Minibinder design against the FAD assembly factor SdhE

The binder covers a mostly helical surface of the bacterial FAD assembly factor SdhE, where methionines, tyrosines and aliphatic side chains form a hydrophobic patch bordered by charged residues. All structures and binding effects here are computed, and none of the binders has been made or tested.

Target sequence: MMQKNNIHSDHSFYRLQWACRRGMLELDVMLGDFLKNTYAALTAVERQQFAQLLTFSDPDLYAWLMGFKTPDPIVVAMIDKIRNHAYHLVAQS

Starting 64-residue minibinder: SEEPLVLFVEILFRAMSKEELKKHPKLIERNYKILKRWRKKRGSSPSLERALKMVEKIRKEVSQ

Here is the predicted structure of the unmutated complex.
Amino acid sequence: MMQKNNIHSDHSFYRLQWACRRGMLELDVMLGDFLKNTYAALTAVERQQFAQLLTFSDPDLYAWLMGFKTPDPIVVAMIDKIRNHAYHLVAQS
Amino acid sequence: SEEPLVLFVEILFRAMSKEELKKHPKLIERNYKILKRWRKKRGSSPSLERALKMVEKIRKEVSQ
């Protein structure tokens, strides 16, 4: 059983889902939507990268996602992945 | 060009149901203002105008 494909490995998914609840509504929605829609397809490395992103502050996350600041190099790949997910959703509509 | 803030706001409003959006009029207003300020600062684009029209429609519907 591959770790990344078991949504019922509830500790990994639900820990990430809990960490997505920032108390800032824009972030709650954006991060939560990304996780909900991509988790099963994320590799173990990508899940770790997402968890690492969630350790940063709300102002940093917001500024990076909005494009107001250049992301910290350690999280740039995950920020790009979140943006690509959003881009594909908008482009399909 | 497709700026990250336009994309962010479009996805934000697509990920929330109308019922959820009605509960958060201040979220609607602040993101509407962000789009309008961006247009004033950087000029218009097809994606920006699409996002503005979407937000304007929702803003009108929830203010009734």

The binder lays its first helix across the patch, with F8 against target E26, M30, Y62, L65 and M66. Its third helix runs alongside, reaching target L25, E26 and M66. Each step edits the current lead, initially this starting design.

The first step is P4V, replacing a proline that opens the binder's first helix and rests on target G67 and R83. The edit is predicted to diminish binding sharply and is dropped. No reliable bound arrangement emerges. Valine is similar in size, so the missing feature may be proline's ring, which restrains the backbone and suits the start of a helix.

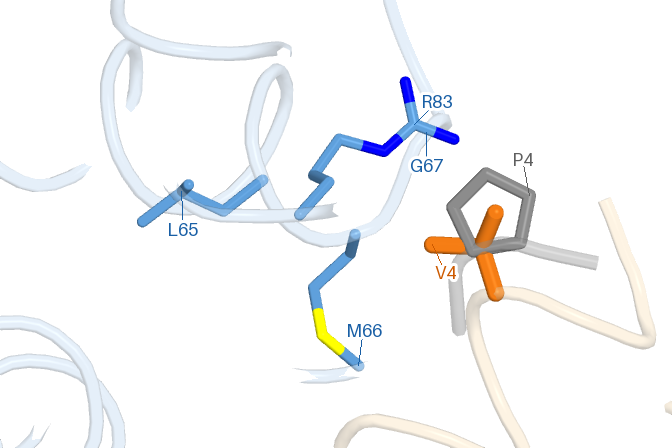
P4V, with the old side chain in gray, the new one in orange, and target L65, M66, G67 and R83 in blue. Throughout, dashed lines are the polar contacts of just the one model drawn; the text follows the consensus of the predictions, so the two can differ.

M16L/R30D changes a binder loop methionine touching target V29 and a third-helix arginine that forms a salt bridge with target E26. The pair is predicted to be very harmful, and the binder cannot be placed with confidence. Aspartate would set a negative charge near E26, a plausible cause, though the edits are not separated.

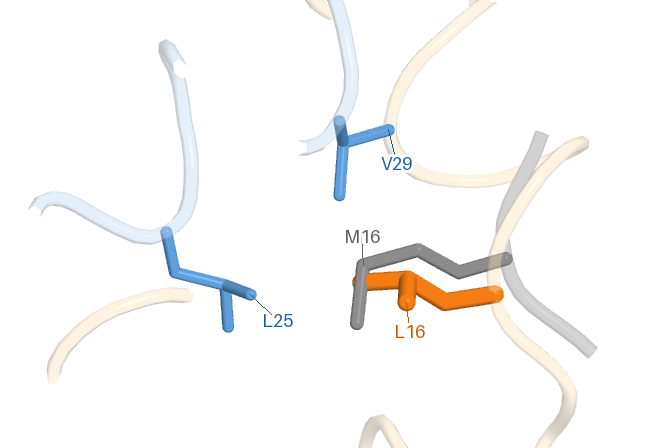
M16L beside target L25 and V29.

F8I replaces the ring that sits among target E26, M30, Y62, L65 and M66. It is predicted to impair binding severely, leaving no dependable complex. Isoleucine is also hydrophobic, but its shorter, branched side chain probably cannot fill the space that a flat ring does.

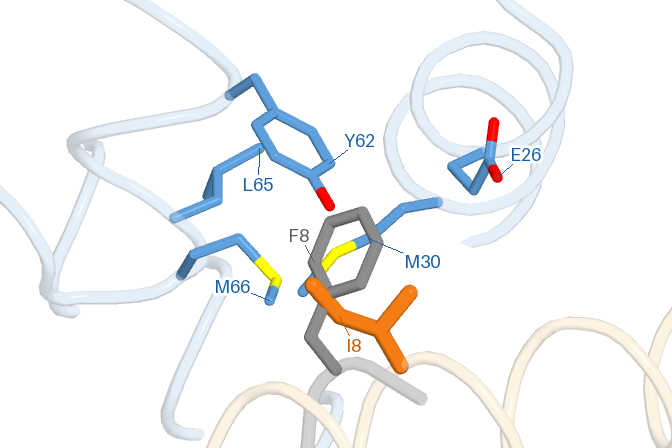
F8I among target E26, M30, Y62, L65 and M66.

I11V trims a first-helix residue that contacts target M30, A86, L89 and V90. This is predicted to improve binding, and the variant becomes the current lead. Valine keeps M30 and A86 but loses L89 and V90. The contacts alone do not explain the gain; perhaps the smaller side chain lets the helix settle more comfortably.

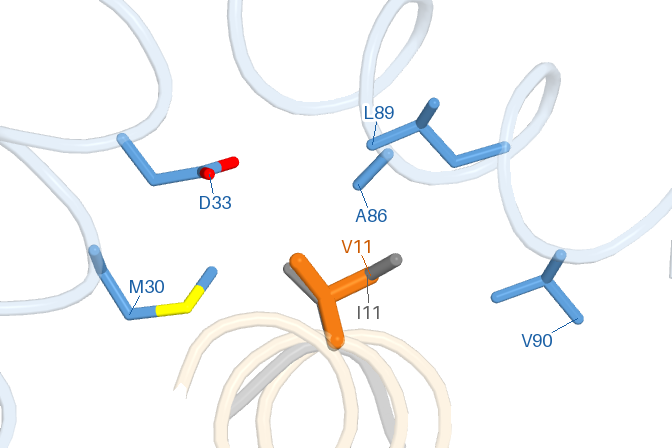
I11V with target M30, D33, A86, L89 and V90.

M16Q puts a polar amide in place of the loop methionine lying against target V29. The edit is predicted to diminish binding greatly and is not kept. Glutamine still reaches V29, so the contacts offer no clear explanation. Holding a polar group against a nonpolar side chain may carry a cost.

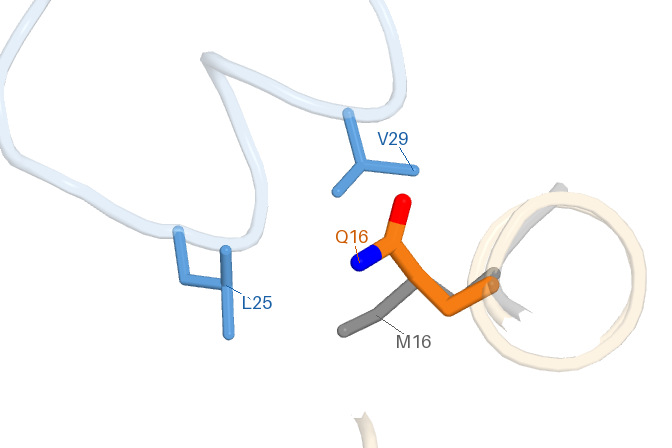
M16Q near target L25 and V29.

L7F/L12W enlarges two first-helix leucines: L7 meets target R83, A86, Y87 and V90, while L12 meets target E26 and V29. Together the edits are predicted to be highly harmful. The binder's position becomes uncertain, possibly because one or both rings are too bulky for a helix lying close against the target.

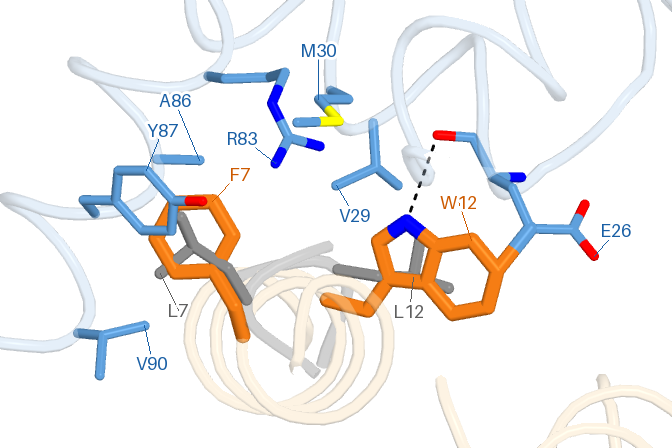
L7F/L12W with target E26, V29, R83, A86, Y87 and V90.

In P4I/E10S, the binder gives up the proline on target G67 and R83 and a first-helix glutamate on target V90. The step is predicted to impair binding strongly. Isoleucine keeps proline's partners, but serine only grazes V90. The binder's N-terminus also rearranges: S1 gains a backbone hydrogen bond to target G67, while E2 leaves target Y87 and L5 loses its backbone hydrogen bond and packing with target M66. Those losses may outweigh the gains.

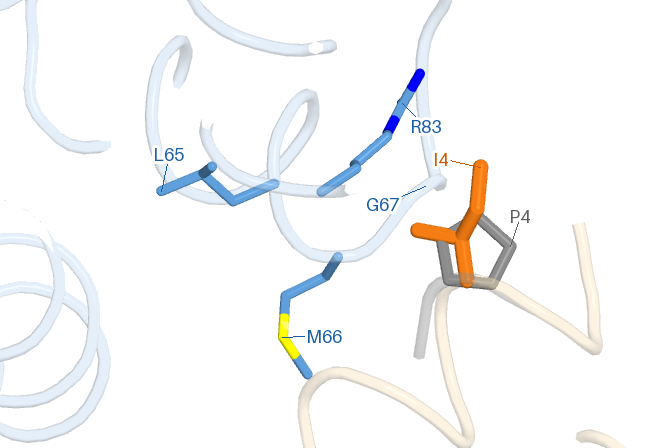
P4I beside target L65, M66, G67 and R83.

I34H/R50Y alters a third-helix isoleucine resting on target M66 and a fourth-helix arginine that just brushes target V90. The combination is predicted to be very harmful. Histidine trades M66 for a hydrogen bond to target Y62 and contact with F68, tyrosine finds no lasting partner, and binder A15 loses target D33. A new hydrogen bond may be poor payment for lost nonpolar packing, although either edit could be responsible.

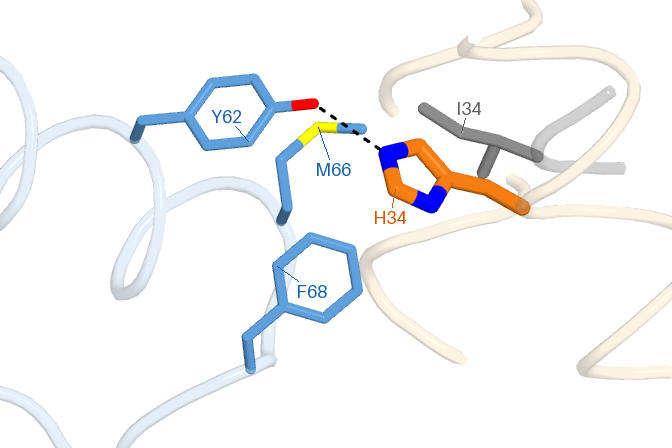
I34H with target Y62, M66 and F68.

L5N/I34M changes two binder residues that lie against target M66, with L5 also hydrogen bonding to it backbone to backbone. These edits are predicted to diminish binding substantially. Both new side chains still touch M66, but the backbone bond disappears and binder P4 lifts off target G67 and R83. This suggests that the start of the first helix has come loose.

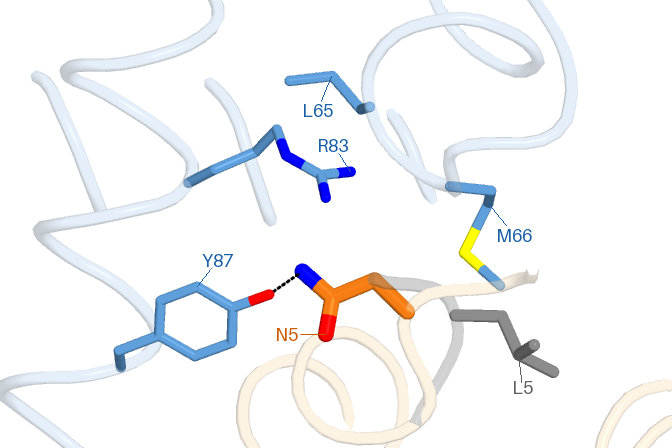
L5N with target L65, M66, R83 and Y87.

P4S/E10P removes the proline next to target G67 and R83 and introduces one where binder E10 meets target V90. The exchange is predicted to impair binding severely, and no credible complex results. Proline in mid-helix lacks the amide hydrogen needed for helical hydrogen bonding, so it may distort the main binding helix, while serine may loosen its start.

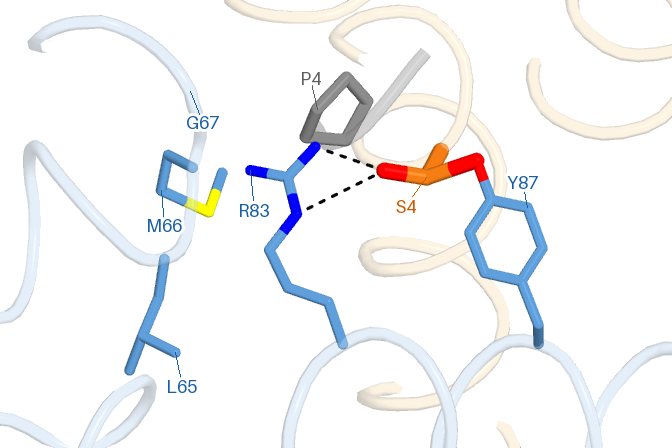
P4S near target M66, G67, R83 and Y87.

E2N/N31P replaces a binder loop glutamate touching target Y87 and a third-helix asparagine hydrogen bonded to target E26. This step is predicted to be highly harmful. There is no trustworthy arrangement to inspect, but proline cannot donate that hydrogen bond and could bend the helix beside the salt bridge made by binder R30.

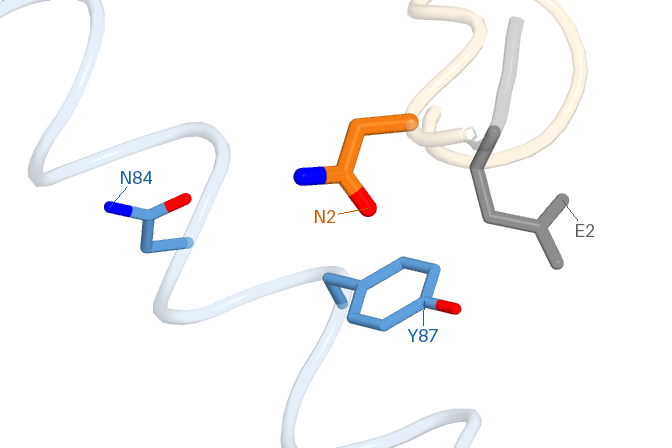
E2N beside target N84 and Y87.

P4I/L5R edits neighbors at the start of the first helix, where P4 touches target G67 and R83 and L5 holds target M66. The pair is predicted to diminish binding, though less drastically than the earlier losses. Isoleucine keeps proline's contacts and adds M66, while arginine retains the backbone bond and reaches target F68 and the G67 backbone. Elsewhere, binder E2, V11 and I34 lose target Y87, M30 and M66, respectively, so the local gains may come at the expense of the wider fit.

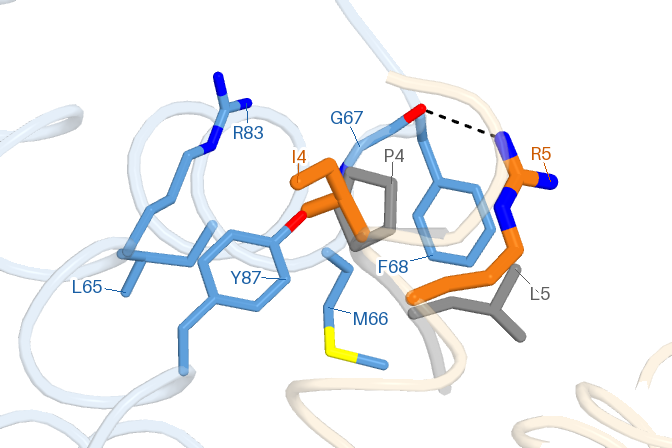
P4I/L5R with target M66, G67, F68, R83 and Y87.

E10F/M16G swaps the glutamate on target V90 for an aromatic ring and removes the loop side chain on target V29. The edits are predicted to boost binding, and both join I11V in the current lead. F10 spreads over target L89, V90 and S93, while G16 scarcely reaches V29. Binder V11 gains target L89, and binder E20 gains target L25. The ring probably suits this largely nonpolar edge better than a carboxylate, and glycine may let the loop adjust, but neither edit can be credited alone.

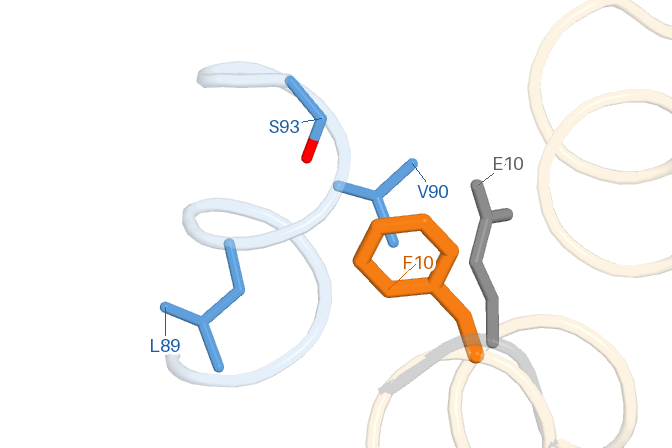
E10F with target L89, V90 and S93.

P4D/L7F replaces the proline on target G67 and R83 and the leucine on target A86, Y87 and V90. It is predicted to impair binding greatly, with no well-defined complex. Aspartate might be expected to pair with R83, but any such benefit appears unable to offset losing the proline, crowding position 7, or both.

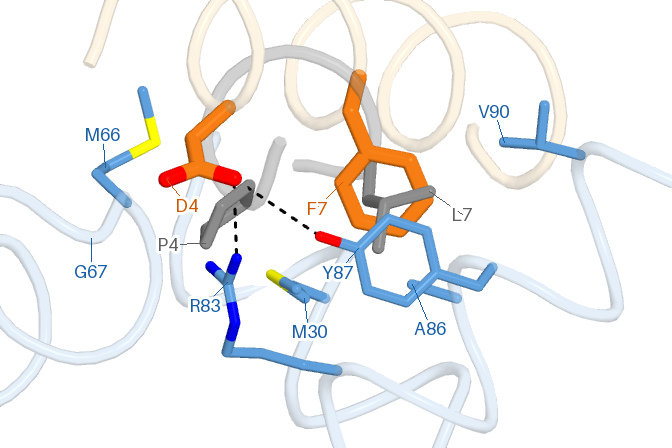
P4D/L7F near target G67, R83, A86, Y87 and V90.

F8I is tried again on the current lead, where F8 still sits among target E26, M30, Y62, L65 and M66. Once more it is predicted to be very harmful, and the binder finds no reliable placement. The added ring at position 10 apparently cannot stand in for the central one.

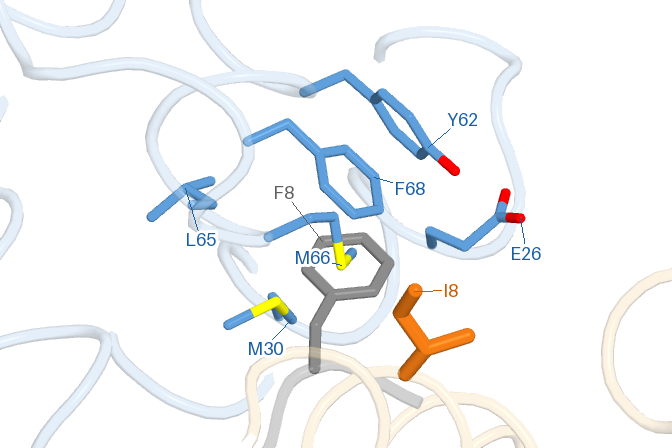
F8I among target E26, M30, Y62, L65, M66 and F68.

F8I/V11I combines that replacement of the central ring with a return to isoleucine at position 11, where valine touches target M30, D33, A86 and L89. The step is predicted to diminish binding sharply. No convincing complex forms, suggesting that extra bulk one helical turn away does not fill the space left by F8.

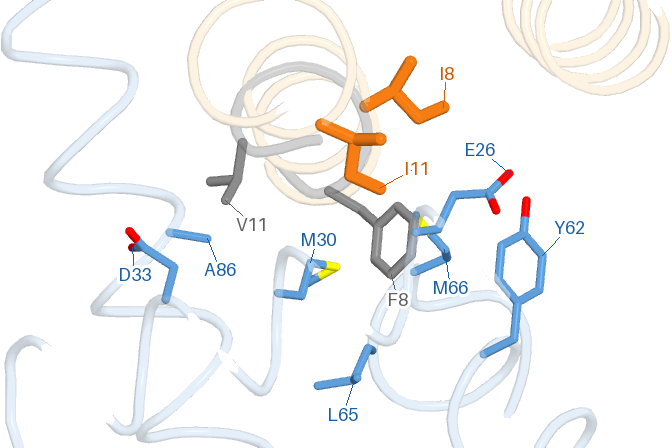
F8I/V11I with target E26, M30, D33, Y62, M66 and A86.

L7I/V11E changes the leucine against target A86, Y87 and V90 and the valine against target M30, D33, A86 and L89. Jointly they are predicted to impair binding severely, and the bound position is unresolved. Glutamate would bury a charge in mostly nonpolar surroundings beside acidic D33. That seems the likelier problem, though isoleucine's different branching may contribute.

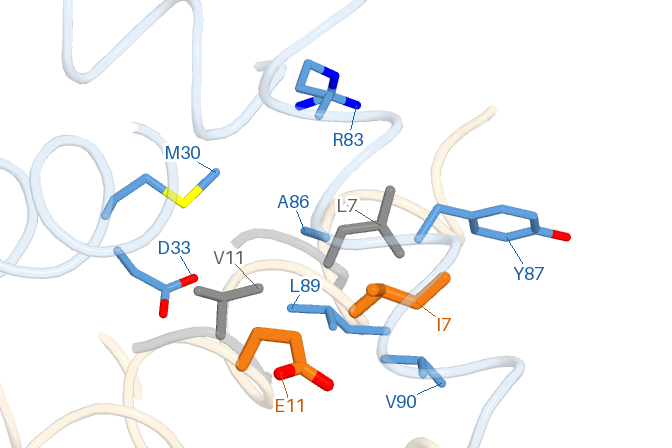
L7I/V11E with target M30, D33, A86, Y87, L89 and V90.

L7K/F10S puts polar residues where L7 covers target A86, Y87 and V90 and F10 covers target L89, V90 and S93. This is predicted to be highly harmful, and no dependable interface remains. Charged lysine and small serine probably strip away much of the hydrophobic cover on the target's C-terminal helix.

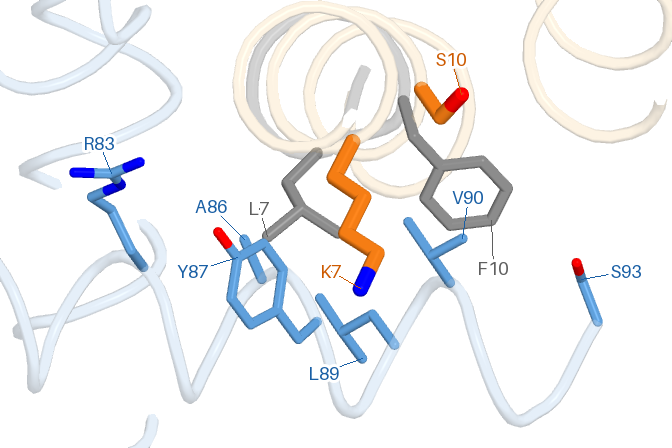
L7K/F10S beside target A86, Y87, L89, V90 and S93.

P4E places glutamate where proline meets target G67 and R83. On its own, the edit is predicted to diminish binding greatly, and the binder cannot be positioned reliably. As with valine, the likely loss is proline's compact, rigid shape, which a possible charge pair with R83 does not seem to replace.

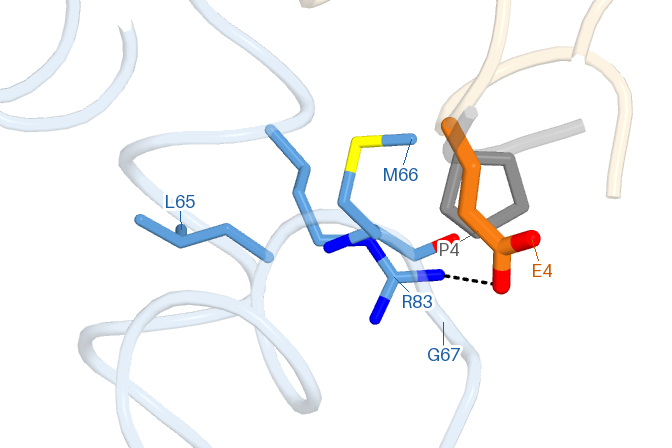
P4E near target L65, M66, G67 and R83.

The best design overall carries E10F/I11V/M16G. Together these edits are predicted to improve binding greatly over the start, and the interface is modelled with confidence.

Final sequence: SEEPLVLFVFVLFRAGSKEELKKHPKLIERNYKILKRWRKKRGSSPSLERALKMVEKIRKEVSQ

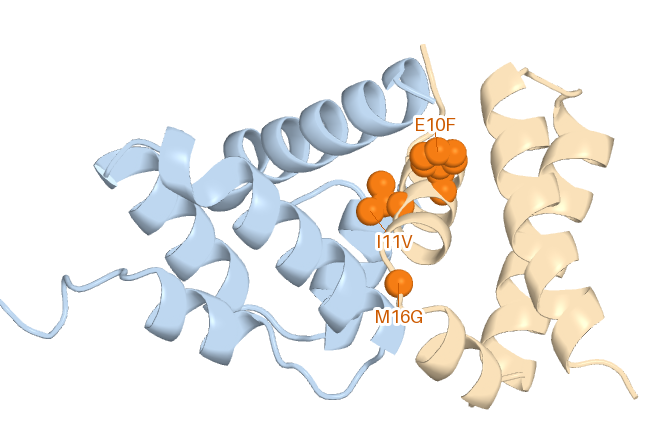
The whole final complex, with the target in pale blue, the binder in pale orange and the side chains changed by E10F/I11V/M16G as orange spheres.

The predictions favor a binder whose first helix presents a closely fitted hydrophobic face to SdhE. They call for phenylalanine at position 8 against target M30, Y62, L65 and M66, leucine at 7 against target A86, Y87 and V90, and valine in preference to isoleucine at 11. Phenylalanine at 10, covering target L89 and V90, is favored in combination with glycine at 16. Proline at 4 and the backbone hydrogen bond from L5 to target M66 appear to secure the start of the helix. The best design also keeps L12 on target E26 and V29, the R30 salt bridge to E26, and I34 on target M66, although these positions are only ever edited alongside others.

The clearest things to avoid are replacing binder P4, shrinking F8 to isoleucine and putting glutamine at 16. The paired edits also argue, less directly, against large rings at 7 and 12, charges at 7 and 11, an acid facing target E26, and proline within a helix. New contacts appear to help little when they displace the packing already made around target M30 and M66.